Scientist: The surface this binder covers runs from the target's N-terminal helices, across its C-terminal end, to several neighbouring loops and helices. The target is 2-oxo-4-hydroxy-4-carboxy-5-ureidoimidazoline decarboxylase from Gammaproteobacteria, and a 71-residue minibinder lays two helices against it.

Target sequence: MLEPSRQALNQLPVEDARSILMTVCSATAWVDGMLSLRPFADQQALLAASRAVWATTGESDWLQAFSGHAKIGDRRALSASNKTSTIREQGQVRSSSEALRTELDRLNQLYEAKFGFIFIICATGKSPEAMLEVLEAALGADRRSELHRAAREQENIMALRLGAWQS

Starting binder: QLSPKQLLEPMLKYQQEAKAAVEAEMAATAKENGDADGEYIELIHDVFFGPAMDDLIATIAAVEKLLERYQ

The predicted pose of the binder on its target:
Amino acid sequence: MLEPSRQALNQLPVEDARSILMTVCSATAWVDGMLSLRPFADQQALLAASRAVWATTGESDWLQAFSGHAKIGDRRALSASNKTSTIREQGQVRSSSEALRTELDRLNQLYEAKFGFIFIICATGKSPEAMLEVLEAALGADRRSELHRAAREQENIMALRLGAWQS
Amino acid sequence: QLSPKQLLEPMLKYQQEAKAAVEAEMAATAKENGDADGEYIELIHDVFFGPAMDDLIATIAAVEKLLERYQ
């Protein structure tokens, strides 16, 4: 049986398919390129098309893609008023966790202030420690290097999204 | 030839299953690390997994919105 999401992408009216592709990546150059390459014969063709179209993109397209992700702060605001976790005498560990949370918030704010876009990482298959190491290292990188790292991570995120469209 | 509704309903189910798989990965990561500090693991998840969850939620919402137009 053909994978339902790829089948839908191939056969839906162009504006419907556009709406769905925009949720995978908000770079309109990528979305238009993907639409121009329909239909995708199999999963390999879908992923190869994504790689090929992304290879033609540049900084303005990458920034457009990055802006499509929700900011981490938005999710925190959603849960900030309902902190029911108990803090006890052993809550010194949780006080250390609060210090770590504050430091991660600080690092993310520094990142966005330095580079002008949010931190992009494909989290699937990475430990929390590995992801923190990337964020810390990225703060020491120049903007051009960081743009290229973020663009590669964006492509990985897109590949996982499109790859999950298979059974 | 499938109608838009016939294409979108299976896609919705599949995307919901993909979301459940990400939720399972988050839970597994929290379990692997949360025995030492559950709040720390929740913070790491909010920082790193939140965008992936938001993207899947957006795809599901887009498909649901299209299905409404074909009702």
């Amino acid at each position: 049986m053909l994978e339902p999401s790829r089948q839908a992408l191939n056969q839906l009216p162009v504006e419907d398919a556009r709406s769905i592709l925009m949720t995978v990546c908000s770079a309109t150059a990528w979305v238009d390129g993907m639409l121009s390459l329909r239909p995708f014969a199999d999963q390999q063709a879908l992923l190869a098309a994504s790689r090929a179209v992304w290879a033609t993109t540049g900084e303005s397209d990458w920034l457009q893609a990055f802006s499509g992700h929700a900011k981490i702060g938005d999710r925190r605001a959603l849960s900030a008023s309902n902190k029911t976790s108990t803090i006890r005498e052993q809550g010194q560990v949780r006080s250390s966790s609060e210090a770590l949370r504050t430091e991660l918030d600080r690092l993310n704010q520094l990142y966005e202030a330095k580079f002008g876009f949010i931190f992009i990482i494909c989290a699937t298959g990475k430990s929390p420690e590995a992801m923190l190491e990337v964020l810390e290292a990225a703060l020491g990188a120049d903007r051009r290097s960081e743009l290229h790292r973020a663009a590669r991570e964006q492509e990985n995120i897109m590949a996982l999204r499109l790859g999950a469209w298979q059974s | 030839q499938l109608s838009p509704k016939q294409l979108l309903e299976p896609m919705l189910k599949y995307q919901q299953e993909a979301k459940a798989a990400v939720e399972a990965e988050m839970a597994a990561t929290a379990k692997e690390n949360g025995d030492a500090d559950g709040e720390y693991i929740e913070l790491i998840h909010d920082v790193f997994f939140g965008p992936a969850m938001d993207d899947l939620i957006a795809t599901i919402a887009a498909v649901e919105k299209l299905l409404e137009r074909y009702q």

Colleague: Every structure and every effect on binding here is a computed estimate, and none is measured. Each variant is compared with the reference, the best design up to that point. Mutations are always in the binder.

Scientist: In the second helix, V47 grazes target L104 and N108, while L66 rests on target D16 and I20. What affinity change is expected for V47->F + L66->F?

Colleague: A large predicted decrease. F47 presses against target L104 and N108, and F66 meets target S19 and I20. Some first-helix contacts disappear, so the added bulk may disturb the overall fit.

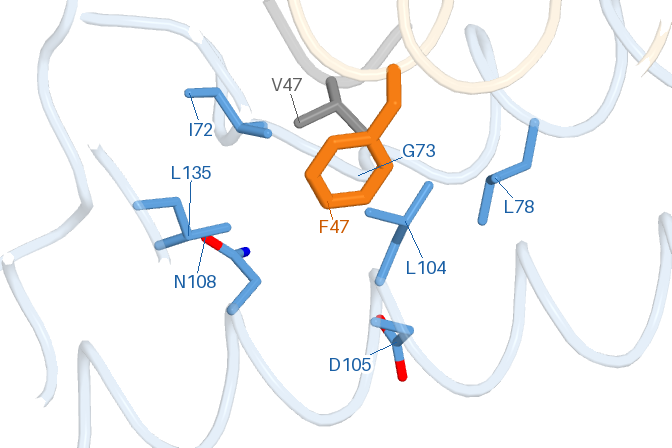
V47->F near target L104 and N108, with the old side chain gray, the new one orange and target residues blue. Each close-up shows one of several predicted models, with close polar atoms joined by dashes; only those that persist from model to model count as bonds in the text.

Scientist: D46 brushes target R76, and L56 lies against target R161. True or false: D46->I + L56->Q would boost affinity.

Colleague: False; predicted affinity stays level. I46 reaches target L78, while Q56 loosens from target R161. The two changes may cancel, and neither is kept.

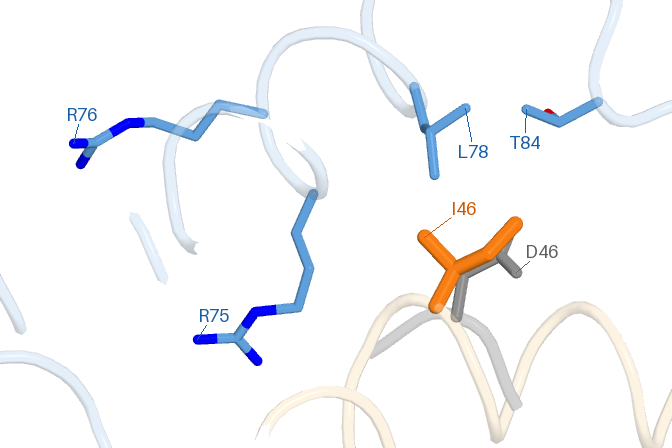
D46->I with target R76 and L78.

Scientist: D54 forms a salt bridge with target R75, and Y70 hydrogen-bonds to target D16. With D54->Q + Y70->S, would the complex be more or less stable?

Colleague: Much less stable, as modelled. Q54 lies against target A70, and S70 has no lasting contact. Losing both a charge pair and tyrosine's reach probably explains it.

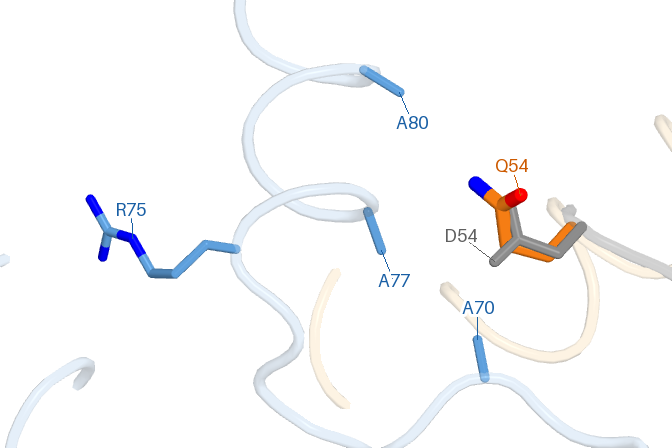
D54->Q with target A70 and R75.

Scientist: A18, in the first helix, only just reaches target A164. How does A18->K compare with the reference in affinity?

Colleague: It is predicted to outperform it, and becomes the reference. K18 hydrogen-bonds to the backbone of target A164, and the binder shifts, bringing its P51 against target R76. Lysine's length and terminal amine likely suit the carbonyls at the end of this target helix.

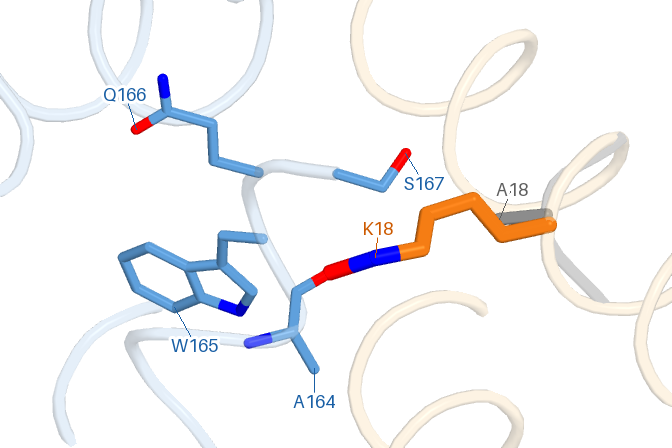
A18->K near target A164 and Q166, with the old binder overlaid on the new pose.

Scientist: In the second helix, P51 sits against target R75 and R76, while V63 has no consistent partner. What change is expected from P51->H + V63->L?

Colleague: A large drop in predicted affinity. H51 meets target H69 and I72, L63 remains unengaged, and binder L7 loses target Q11 and L12. The altered pose may unseat the first helix.

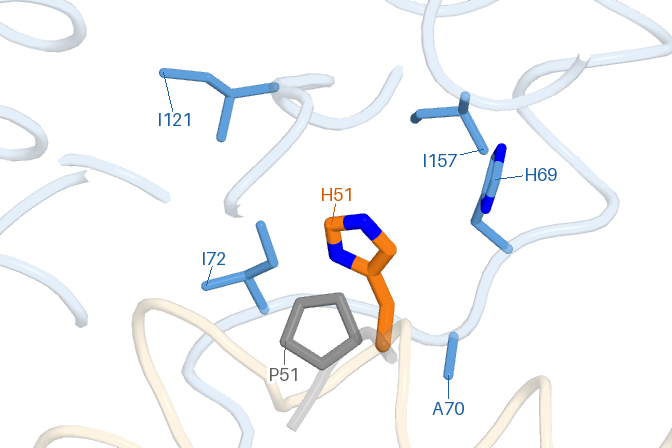
P51->H near target H69 and I72, with the old binder overlaid on the new pose.

Scientist: L7 nestles among target Q7, A8, Q11 and L12, and K18 bonds to target A164. True or false: L7->F + K18->L would raise affinity.

Colleague: False; modelled affinity falls sharply. F7 keeps the same neighbours, but leucine's side chain cannot replace the lysine's hydrogen bond. That loss, crowding by the ring, or both could be responsible.

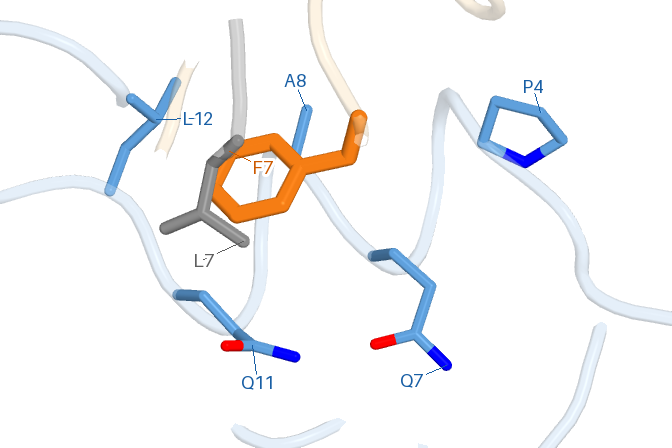
L7->F among target Q7, A8, Q11 and L12.

Scientist: G50, midway along the second helix, skims target R75. Would G50->Y make the complex more or less stable?

Colleague: Less stable, by prediction. Y50 finds no regular partner, and binder P51 and D54 lose their packing against target R76 and R75. Accommodating a large ring seems to displace this stretch.

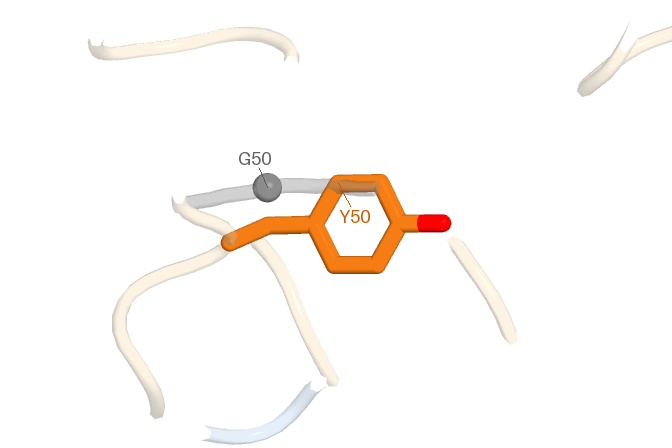
G50->Y, with the old binder overlaid on the new pose and no target residue near enough to draw.

Scientist: P4, early in the first helix, touches target P13; E42, in the second, has no stable contact. How does P4->V + E42->Q compare with the reference?

Colleague: Its predicted affinity falls far short. V4 contacts target L12 and P13, but the binder moves, losing the bond from K18 to target A164 and the salt bridge from D55 to target R76. Those losses may outweigh the added packing.

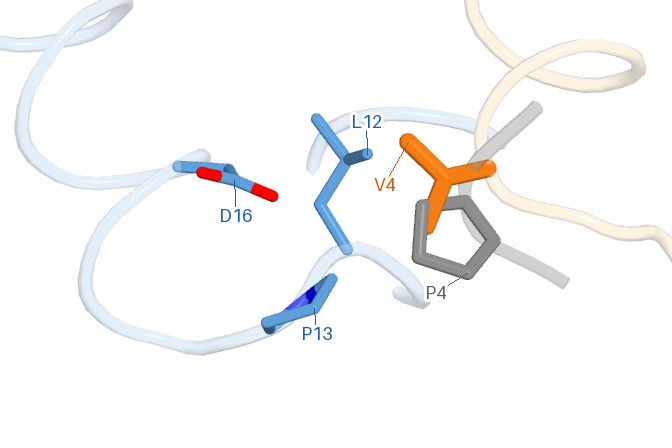
P4->V beside target L12 and P13.

Scientist: F48 leans on G125 in a target loop. What affinity change is expected for F48->H?

Colleague: None to speak of in the prediction, so F48 stays. H48 lightly brushes target A123, G125 and K126, suggesting that the phenyl ring contributes little in this pose.

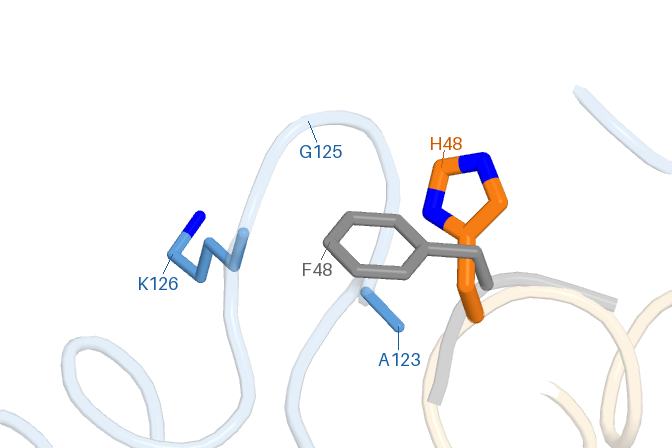
F48->H near target A123, G125 and K126, with the old binder overlaid on the new pose.

Scientist: Back to L7, lodged against target Q7, A8, Q11 and L12. True or false: L7->T would strengthen binding.

Colleague: False; computed affinity drops steeply. T7 retains only target A8, and the pose changes. Short, polar threonine probably cannot cover the patch that leucine fills.

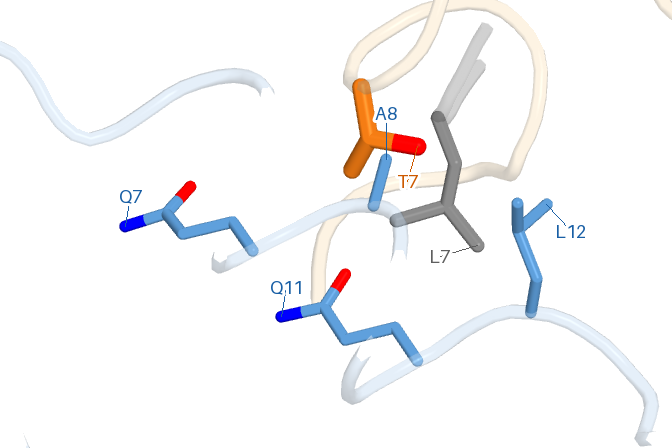
L7->T with target Q7, A8, Q11 and L12.

Scientist: Near the binder's C-terminus, L66 contacts target D16, S19 and I20, and R69 pairs with that aspartate. Would L66->M + R69->K make the complex more or less stable?

Colleague: Far less stable, as predicted. Both new residues keep the same partners, so local contacts do not explain it. The binder does shift, losing contacts with target R76.

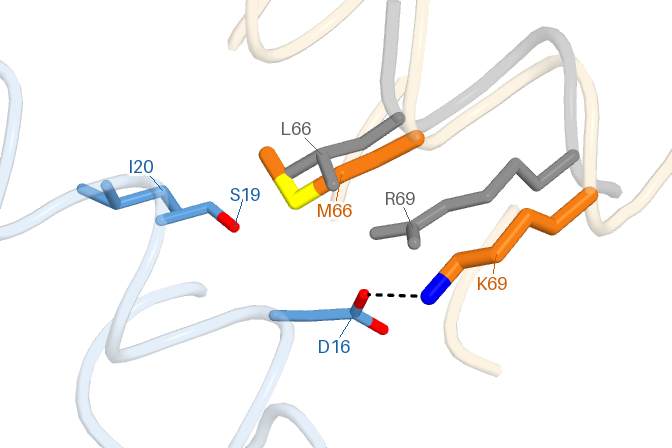
L66->M + R69->K opposite target D16, S19 and I20.

Scientist: Y14 rests on target P4 and bonds to the backbone of target S167, while F48 meets target G125. How does Y14->S + F48->Q compare in affinity?

Colleague: It is predicted to beat the reference, and both mutations carry forward. S14 hardly reaches target P4, while Q48 lies along target K126 and S127, hydrogen-bonding to the former's backbone. A smaller residue on one helix and a polar one on the other may let the binder settle differently, though their contributions cannot be separated.

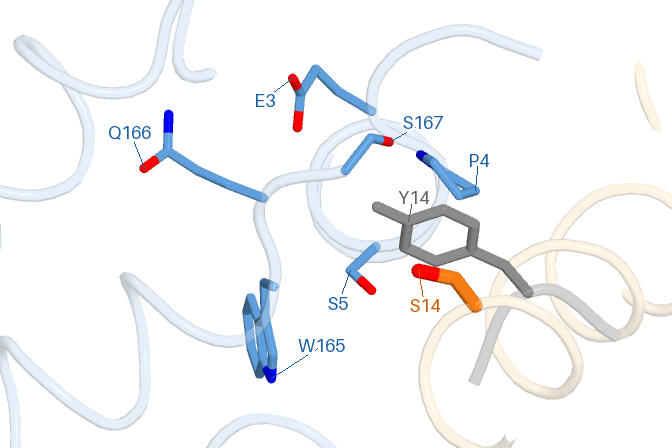
Y14->S with target P4, W165 and S167.

Scientist: D37, in the binder's loop, touches target V93 and bonds to the backbone of target R94; G38 has no steady partner. What is expected from D37->T + G38->N?

Colleague: Essentially unchanged predicted affinity, so the reference stands. T37 grazes target S97, and N38 stays free. The aspartate's contacts appear dispensable.

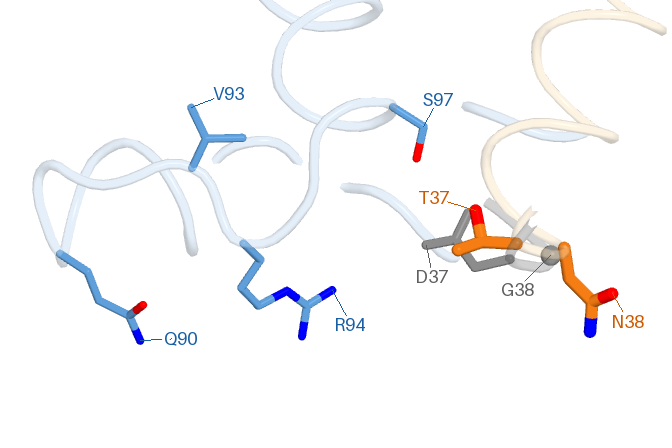
D37->T + G38->N near target V93, R94 and S97.

Scientist: D37 has those same contacts, while D46 lies against target R75 and R76, bonds to the latter's backbone and forms a salt bridge with target R101. True or false: D37->Q + D46->G would boost affinity.

Colleague: False; predicted affinity goes down. Q37 disengages, and G46 scarcely reaches target R76. The lost salt bridge or glycine's flexibility within a helix may matter. The earlier variant with isoleucine at 46 holds level, but its reference lacks that bridge.

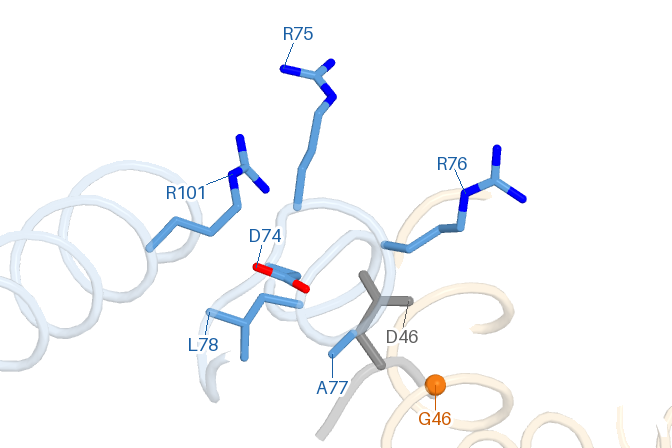
D46->G with target R75, R76 and R101.

Scientist: V63 now brushes target I20. With V63->Y, would the complex be more or less stable?

Colleague: About equally stable in the model, and valine stays. Y63 makes only glancing contact with target S5, I20, T23 and W165, apparently adding size without a snug fit.

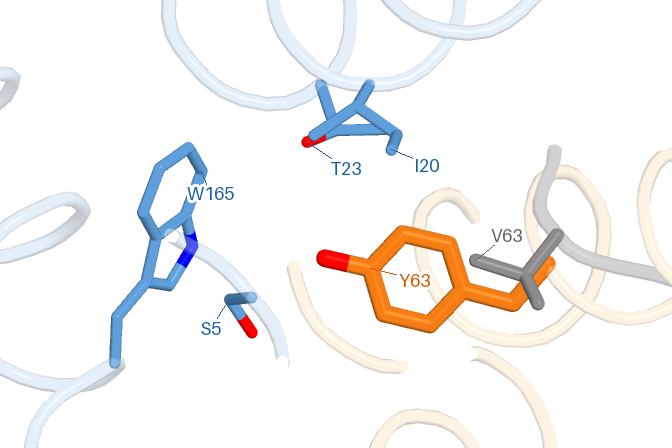
V63->Y among target S5, I20, T23 and W165.

Scientist: R69 still forms its salt bridge with target D16. How does R69->K alone compare with the reference?

Colleague: It matches it closely in predicted affinity and is not adopted. K69 preserves the bridge, so either positive side chain seems adequate. This points to L66->M as the likelier problem in the earlier pair, although the reference differs.

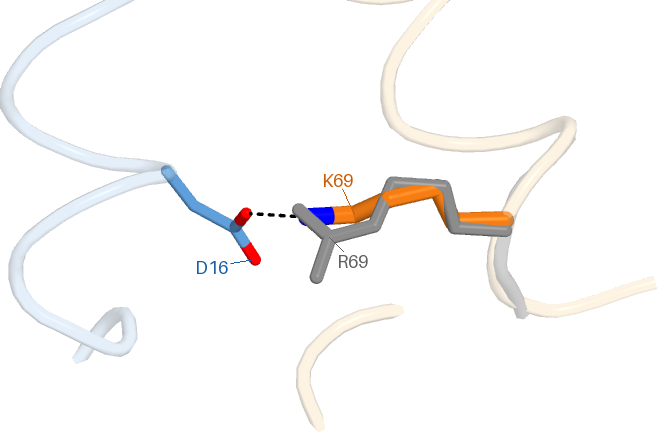
R69->K beside target D16.

Scientist: A58 just touches target T23, and L66 covers target D16, S19 and I20. What affinity change is expected for A58->E + L66->E?

Colleague: A large computed decrease. E58 skims target G68 and H69, while E66 hydrogen-bonds to target S19 but leaves target I20. Trading hydrophobic packing for a negative charge near target D16 is plausibly costly, though E58 may contribute too.

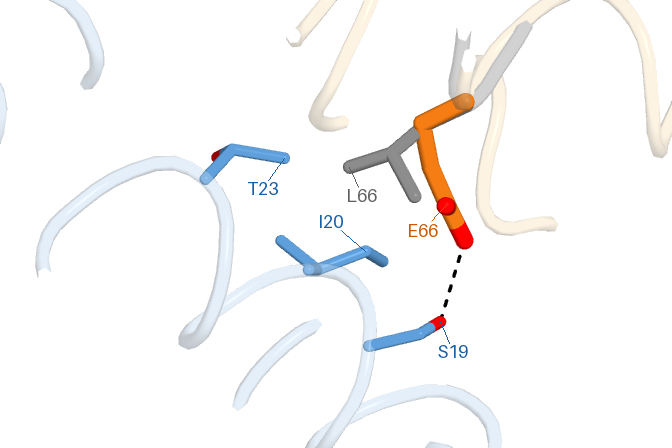
L66->E near target S19, I20 and T23, with the old binder overlaid on the new pose.

Scientist: Q15 bonds to the backbone of target A164, and D55 forms a salt bridge with target R161. True or false: Q15->H + D55->G would increase affinity.

Colleague: True, predicted affinity goes up, making this the reference. H15 packs against target W165 and hydrogen-bonds to it and to target S5. G55 gives up the bridge, only brushing target T23 and R161. Histidine's polar ring may more than repay that loss, but neither mutation is assessed alone.

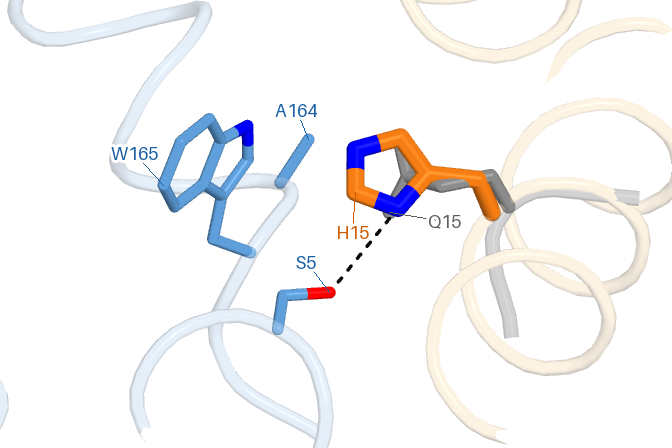
Q15->H with target S5, A164 and W165.

Scientist: A62, within the second helix, lightly contacts target S19 and T23. Would A62->P leave the complex more or less stable?

Colleague: Much less stable, according to the prediction. P62 presses on target T23, while binder Q48 loses target K126 and binder P51 loses target I157. Proline lacks the backbone hydrogen that a helix uses, so it may distort this segment and disturb distant contacts.

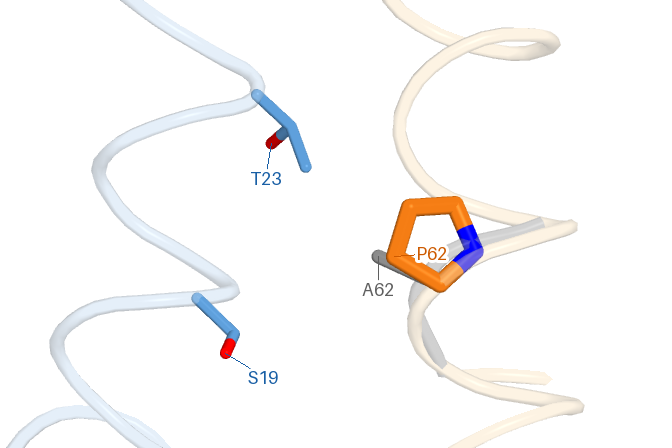
A62->P beside target S19 and T23.

Scientist: Which design is best overall?

Colleague: The one carrying Y14->S + Q15->H + A18->K + F48->Q + D55->G. It is predicted to bind far better than the start, and its interface is modelled with confidence.

Final binder: QLSPKQLLEPMLKSHQEKKAAVEAEMAATAKENGDADGEYIELIHDVQFGPAMDGLIATIAAVEKLLERYQ

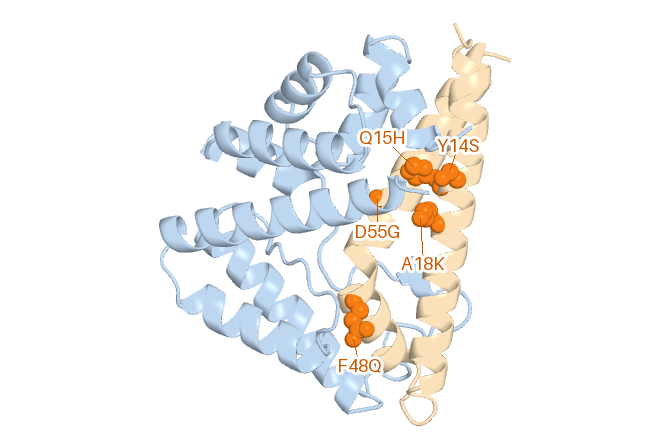
The whole final complex, with the target pale blue, the binder pale orange and side chains that differ from the start as orange spheres.

Scientist: What does this target want from a binder?

Colleague: The predictions favor hydrophobic packing on its N-terminal region: binder L7 against target A8 and L12, with binder M11 and L66 against target I20. At its C-terminal end they favor hydrogen-bonding side chains, with binder H15 meeting target S5 and W165, and binder K18 now reaching the backbone of target Q166. Binder Q48 similarly engages the backbone of target K126. Among the retained mutations, only K18 has an isolated benefit; Q48 comes paired with the small S14, and H15 with G55.

The favored design also complements the target's charges. Binder E39 and D46 pair with target R101, binder D54 with target R75, and binder R69 with target D16, which also accepts a hydrogen bond from binder Y70. Binder Y40, L43 and I44 add packing around target P128, though no variant probes them.

The predictions argue against a short polar residue at binder position 7, a bulky ring at 50 and proline at 62. More tentatively, since the evidence comes from paired mutations, they discourage replacing L66 or removing the D54 and Y70 interactions together.